# Exploring a minibinder's interface with a DUF1947 protein

The target is a DUF1947 domain-containing protein from unclassified Candidatus Bathyarchaeota.

Target sequence: MAPFKCVGVSKSLRRYALRKREARALLRELADMGLELGTSHRGRVEVVEAGKFKLFLVDGRPILAERDGHRFPLLMAQELLEGLPCVVVDMGAVPHICNGADVMAPGVVEVRGSFGPSSLVVVRDERHGKAIAIGTALVSSEEIKQMEKGKVVANMHYVGDRIWRLARSLWHET

Starting binder sequence: MSKRYMKRALKRLMRYPEYRRVFEMFYDLFIFIGFSEDEAERSAFYVLLLRFEITREDLDELLEQN

Modelled complex:
Amino acid sequence: MAPFKCVGVSKSLRRYALRKREARALLRELADMGLELGTSHRGRVEVVEAGKFKLFLVDGRPILAERDGHRFPLLMAQELLEGLPCVVVDMGAVPHICNGADVMAPGVVEVRGSFGPSSLVVVRDERHGKAIAIGTALVSSEEIKQMEKGKVVANMHYVGDRIWRLARSLWHET
Amino acid sequence: MSKRYMKRALKRLMRYPEYRRVFEMFYDLFIFIGFSEDEAERSAFYVLLLRFEITREDLDELLEQN
């Protein structure tokens, strides 16, 4: 049969289910991150290993990625990101961020929630409020409000990157 | 940049398979996450320009050929 088509992956992926104890630990980690999966999930967690990345699927849905020992939520699940702190960027910044650029202070039009340096932050567009990137705060939420220049969020994962495309290919199959 | 100018430029750029592939990929991604058609088109157009380092001068020259 035709091979699976995964963007950025050549032939095949390793896909396996976590044992119950490991799956529960992952689900607790997701809850601790503020990702709201709701009460209807069965809690089956699968891992897809693709080169440098691990993707974690809950009931077939890609929710979390890992790269270089760092875990972060996937942008495919827009509704699950609602509880996270965010920065809102002007529409002029969107193409740059979706090309891998960090978030610069002039591009920020609003900060929602309270966070310090190293915190996970969602980047949203000002017009539709959609999550276009996940990043790591370089400064506190209070500092961003006062800055006129400089980098404020390090871009970790954005719509259209390799991880995003892999997640999309995996989701429509389940 | 005006919507009319963008549409003329985009029509010319879509004659090239590599530009078409990038534009269509990002257009579809922006639609998928919930952008309006107009904003998905505009955002994908600018991603295309950034990806291939296409300047306003390049676009002006492209459009002068017709």

All structures and binding outcomes here are computational predictions, not measurements.

## The second helix

What does Phe32→Met do to the starting binder, our first baseline? Phe32 rests against the target's Met76, Trp164 and Arg168.

Result: The replacement is predicted to be harmless, and the baseline stays. Met32 keeps Trp164 and Arg168 but loses Met76, while binder Phe52 picks up target Phe4. An aromatic ring seems optional here.

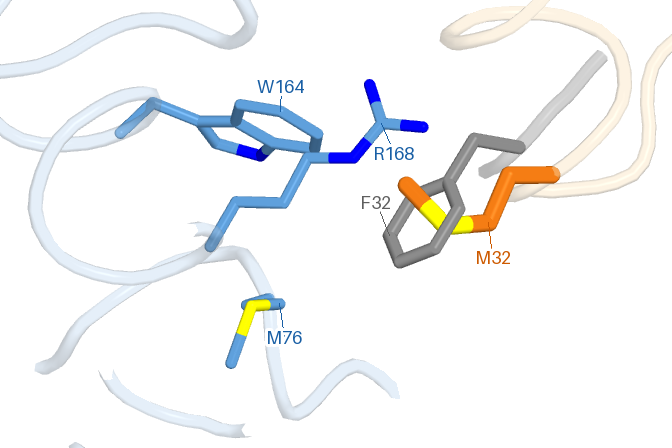
Phe32→Met, with the old side chain in gray, the new one in orange, and target Met76, Trp164 and Arg168 in blue. Dashes in these pictures mark polar contacts in a single prediction; the text goes by what most predictions agree on, which may be fewer bonds.

How does the neighboring replacement Ile33→Met fare? The isoleucine touches target Lys130 and Val159.

Result: It is predicted to impair binding, so Ile33 remains. Methionine keeps both partners, reaches target Ile132 and makes a backbone hydrogen bond to Lys130, but the backbone of binder Ser36 loses its bond to target His128. The longer side chain may unsettle the adjoining binder loop.

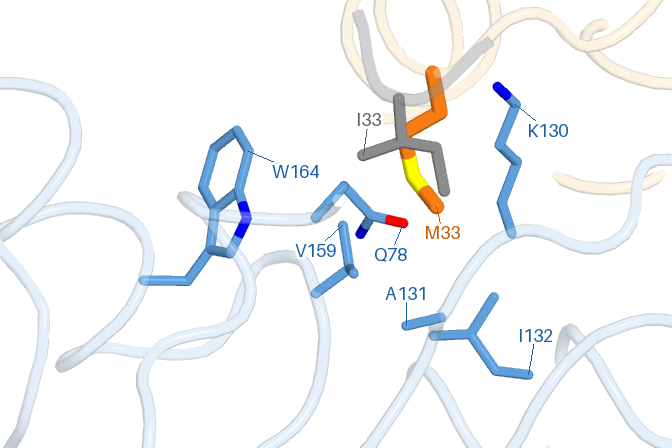
Ile33→Met among target residues including Lys130, Ile132 and Val159.

What about Phe26→Met? This binder ring lies against Gly160 in a target loop.

Result: The design is predicted to improve binding and becomes the baseline. Met26 only grazes target Cys98, Val159 and Gly160, so the contacts do not explain the gain. A flexible chain may simply be easier to accommodate than a rigid ring.

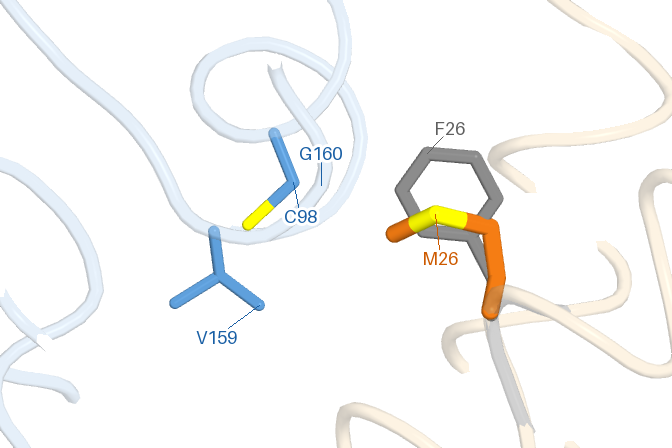
Phe26→Met beside target Cys98, Val159 and Gly160.

## Facing the target's Pro95

With Met26 carried forward, what follows from Leu50→Gln? Leu50, on the binder's third helix, covers Pro95 and His96 of a target helix.

Result: This is predicted to be very damaging, and leucine stays. Gln50 still touches both residues and adds hydrogen bonds to His96, while the backbone of binder Val47 bonds to target Asn99. These bonds probably fail to repay the cost of taking a polar amide out of water.

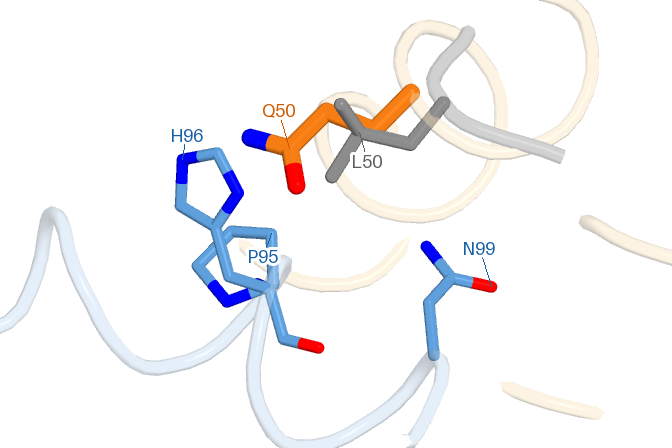
Leu50→Gln with target Pro95, His96 and Asn99.

One turn back along the helix, what is the effect of Tyr46→Met? The tyrosine also leans on target Pro95.

Result: Methionine is predicted to be tolerated, with no gain to displace the baseline. It meets Pro95 too, suggesting that either side chain supplies enough nonpolar surface.

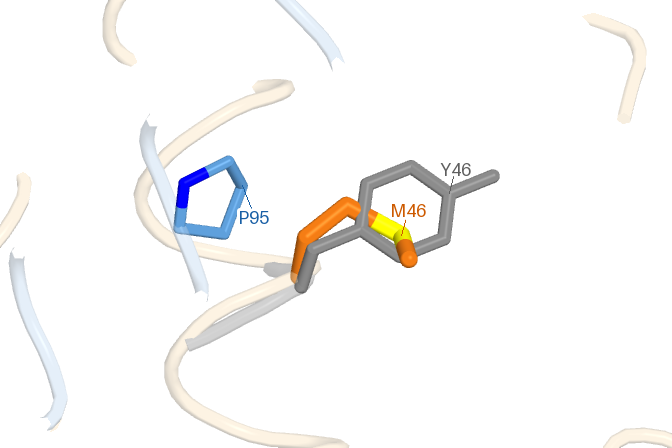
Tyr46→Met next to target Pro95.

How does the interface respond to Ser43→Trp? The small serine, on the same binder helix, only brushes target Val94 and Pro95.

Result: The replacement is predicted to impair binding severely and is dropped. Trp43 contacts target Met91 and Pro95, but binder Phe35 loses target Val94 and Ile132, and binder Leu29 loses target Arg168. The bulky indole likely pushes other parts of the binder out of position.

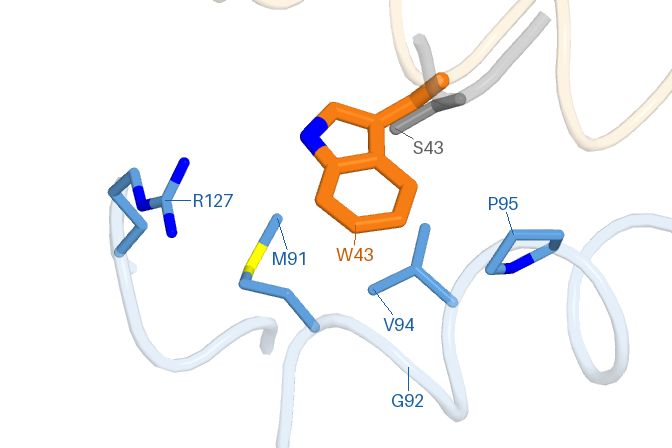
Ser43→Trp near target Met91, Val94 and Pro95.

## Around the target's Val94

What happens with Phe35→Ile? From the loop between the binder's second and third helices, Phe35 nestles among target Met91, Val94, Asp125, His128, Lys130 and Ile132.

Result: Isoleucine is predicted to be harmful, so the baseline keeps its ring. Ile35 reaches only His128, which binder Ser36 now also touches and bonds to. A shorter, branched side chain apparently cannot fill this pocket.

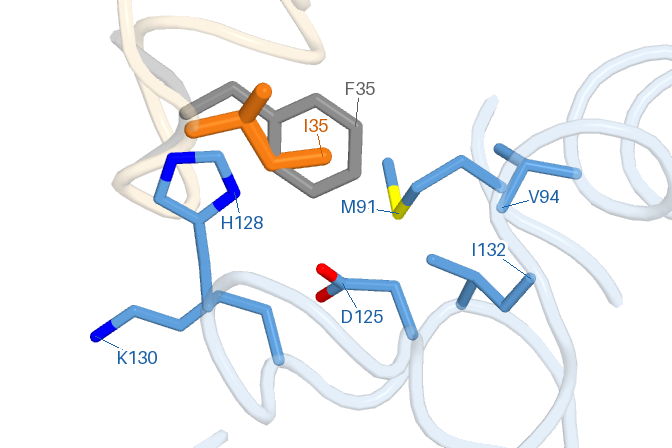
Phe35→Ile with target Met91, Val94, Asp125, His128, Lys130 and Ile132.

And Phe30→Asn? Phe30 extends from the binder's second helix onto target Val94 and Cys98.

Result: The design is predicted to be highly damaging and is set aside. The binder cannot be placed reliably on the target, so there are no new contacts to interpret. A small polar residue plausibly removes a hydrophobic anchor.

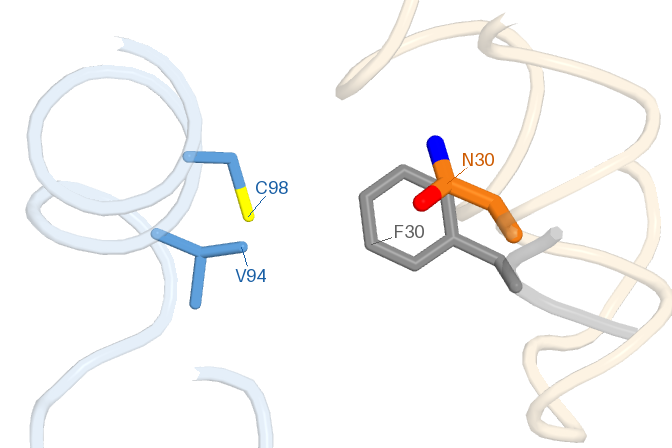
Phe30→Asn shown with target Val94 and Cys98.

## Beside the target's Asn99

What does Arg51→Lys change? Arg51, on the binder's third helix, forms a hydrogen bond with target Asn99.

Result: The swap is predicted to be harmless, and the baseline is unchanged. Lys51 makes only glancing contact with target Lys5 and Asn99. The hydrogen bond appears dispensable, at least when a flexible, positively charged side chain remains.

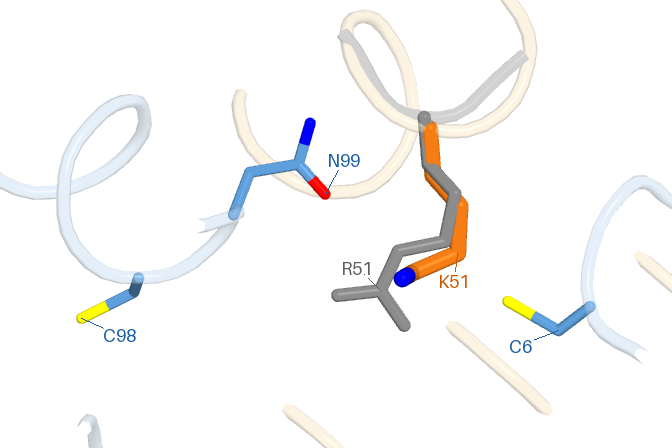
Arg51→Lys near target Cys6, Cys98 and Asn99.

How does Val47→Trp compare with the baseline? The binder's valine sits against target Pro95.

Result: It is predicted to be very harmful, and Val47 is retained. Tryptophan touches target Pro95, Cys98 and Asn99 and bonds to the Cys98 backbone. However, binder Arg51 loses its bond to Asn99, and binder Ile33 leaves target Lys130. As at position 43, extra bulk seems to disturb the wider fit.

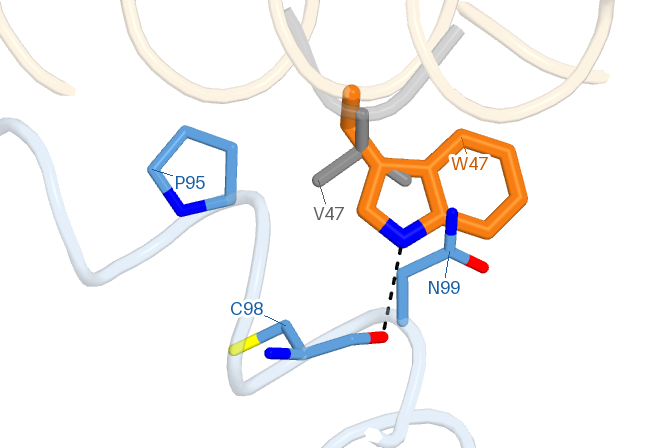
Val47→Trp alongside target Pro95, Cys98 and Asn99.

What comes of Arg51→Tyr? This again replaces the binder arginine that bonds to target Asn99.

Result: Tyrosine is predicted to impair binding greatly and is not kept. It lies against target Phe4 and Lys5 instead. Since lysine also gives up the hydrogen bond, the lost charge or the rigid ring is the likelier cause.

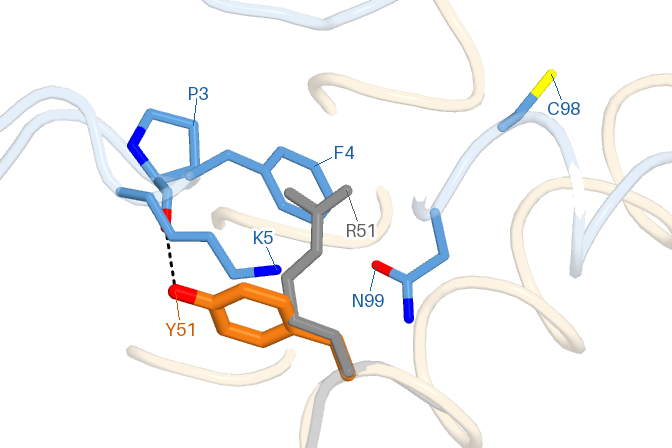
Arg51→Tyr with target residues including Phe4, Lys5 and Asn99.

## The target's His128 loop and the outer contacts

What is the effect of Glu39→Asp? In the baseline, this glutamate early in the binder's third helix lies against target Met91, Arg127 and His128.

Result: The replacement is predicted to be advantageous and joins Met26 in a new baseline. Asp39 keeps those neighbors, bonds to His128 and forms a salt bridge with Arg127, as glutamate does in the starting design. Elsewhere, binder Leu50 gains target Asn99 and binder Glu53 pairs with target Lys5, while binder Leu29 and Ile33 lose target Arg168 and Val159, respectively. The shorter acid may hold its charge in a better position for this target loop.

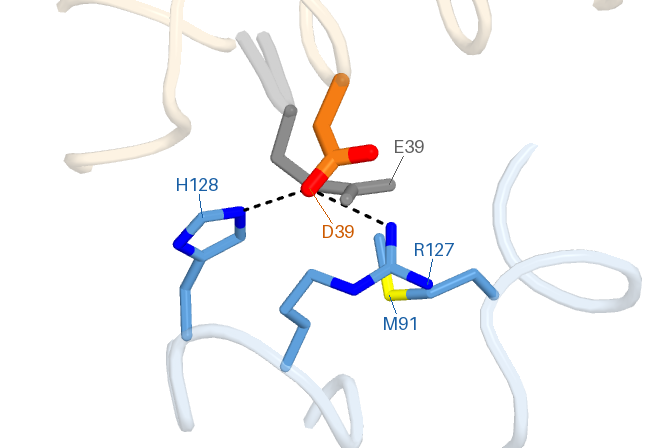
Glu39→Asp beside target Met91, Arg127 and His128.

How does Phe32→Met behave on this baseline? The binder's ring still contacts target Met76, Trp164 and Arg168.

Result: Once more it is predicted to be tolerated, and Phe32 stays. Met32 holds only Arg168, and the salt bridge from binder Glu53 to target Lys5 disappears. Neither that bridge nor the ring seems essential.

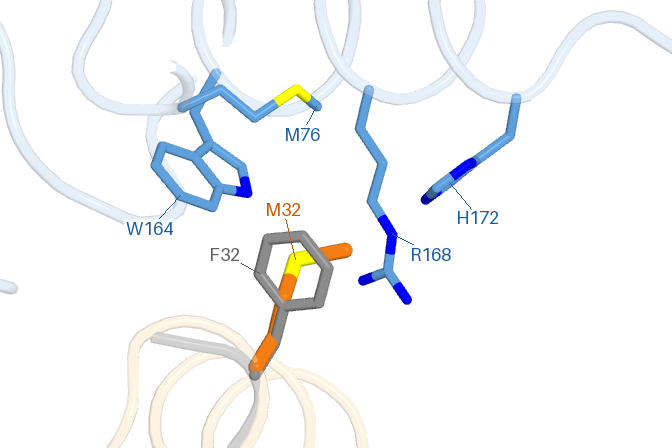
Phe32→Met with target Met76, Trp164, Arg168 and His172.

What about Phe35→Asn in the binder's loop? Phe35 still occupies the pocket formed by target Met91, Val94, Asp125, His128, Lys130 and Ile132.

Result: This design is predicted to be severely damaging and goes no further. Asn35 touches only His128, and binder Asp39 loses target Met91. Like isoleucine, asparagine gives up most of the pocket, and its polarity probably suits the nonpolar lining even less.

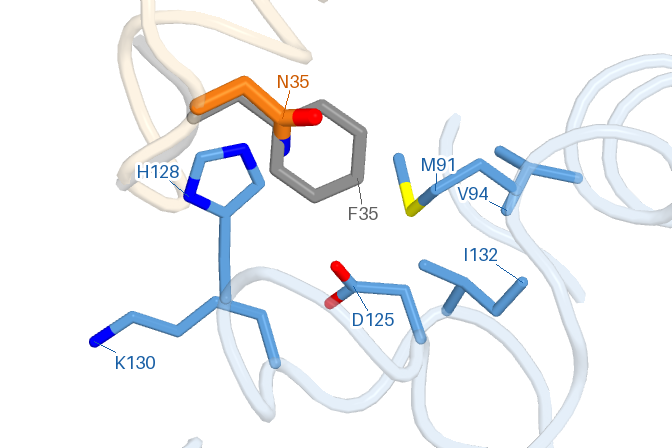
Phe35→Asn among target Met91, Val94, Asp125, His128, Lys130 and Ile132.

What does Ile54→Val do? Ile54, in the loop after the binder's third helix, touches target Phe4.

Result: Valine is predicted to be harmless, leaving the baseline as it is. It has no consistent partner on the target, which suggests that the Phe4 contact contributes little.

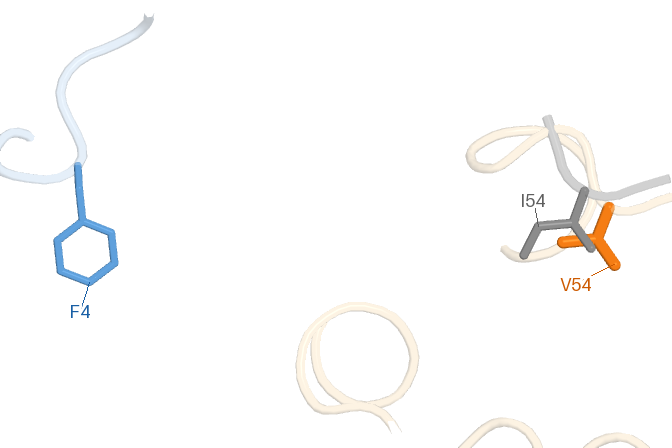
Ile54→Val near target Phe4.

How does Asp39→Phe fare? The binder's aspartate touches target Met91, pairs with the charge of Arg127 and bonds to His128.

Result: The replacement is predicted to be harmful, so Asp39 remains. Phe39 contacts those residues and target Asp125, but makes neither polar interaction. Binder Ile33 and Ser36 regain target Val159 and His128, while binder Phe30, Phe35 and Leu50 lose target Val94, Met91 and Asn99, respectively. An acid seems to suit this site better than a large nonpolar ring.

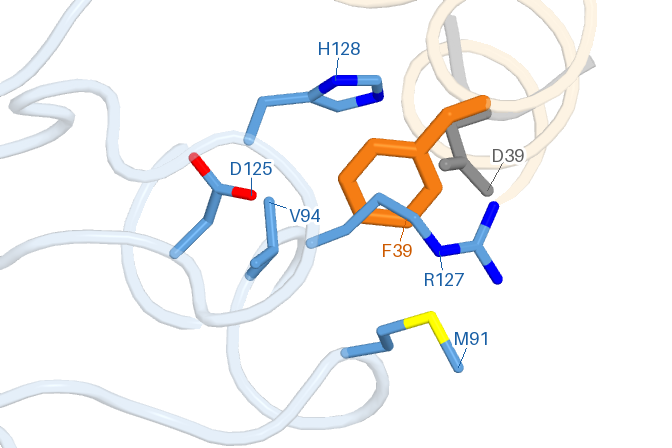
Asp39→Phe with target Met91, Val94, Asp125, Arg127 and His128.

## Opposite the target's Val159 and Trp164

What happens with Leu29→Gly? Leu29, on the binder's second helix, rests on target Val159 and Trp164.

Result: Glycine is predicted to be helpful, and this design becomes the baseline. Gly29 scarcely reaches either residue, but binder Met25 and Met26 now settle on target Gly160. Binder Asp28 gains a salt bridge with target Arg168, while binder Glu53 loses its bridge to target Lys5. Glycine usually destabilizes a helix, yet here removing the side chain may let its neighbors approach the target more closely.

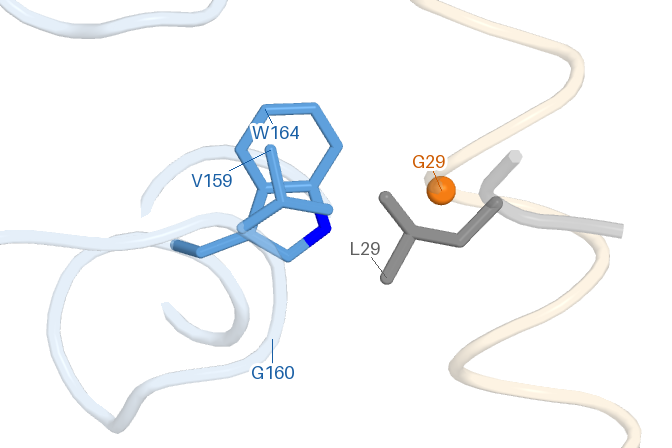
Leu29→Gly opposite target Val159, Gly160 and Trp164.

## The whole interface

The best design overall carries Phe26→Met/Leu29→Gly/Glu39→Asp. It is predicted to improve binding greatly over the start, and its interface is modelled with confidence.

Final binder sequence: MSKRYMKRALKRLMRYPEYRRVFEMMYDGFIFIGFSEDDAERSAFYVLLLRFEITREDLDELLEQN

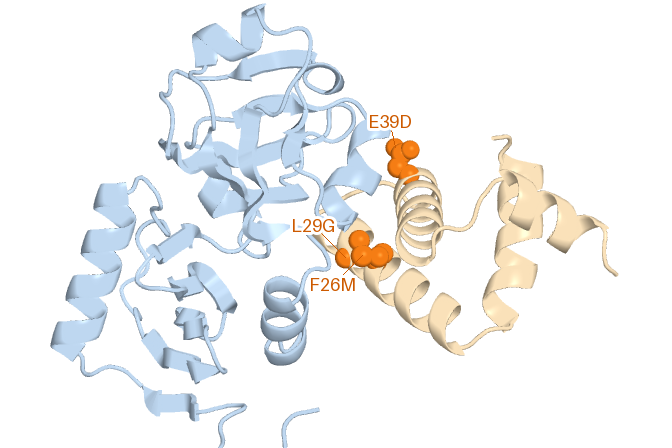
The final complex, with the target in pale blue, the binder in pale orange and the side chains that differ from the start as orange spheres.

Against this target, the predictions favor a hydrophobic center on the binder: Phe35 in the pocket by target Met91 and Ile132, Phe30 on target Val94 and Cys98, and branched Ile33 by target Lys130 and Val159. Target Pro95 is best met by a compact Val47 and a nonpolar Leu50.

Around that center, they favor a short acid at binder position 39, facing target Arg127 and His128, and a flexible, positive side chain at 51. Near target Val159 and Gly160, less bulk is preferred, with methionine at binder position 26 and glycine at 29. Binder positions 32 and 46 accept methionine, and 54 accepts valine.

The predictions disfavor tryptophan at binder positions 43 and 47, polar amides at 30, 35 and 50, isoleucine at 35, methionine at 33, and the aromatic rings tried at 39 and 51. Several of these add contacts in the models, so a side chain is best judged by how the whole interface fits around it.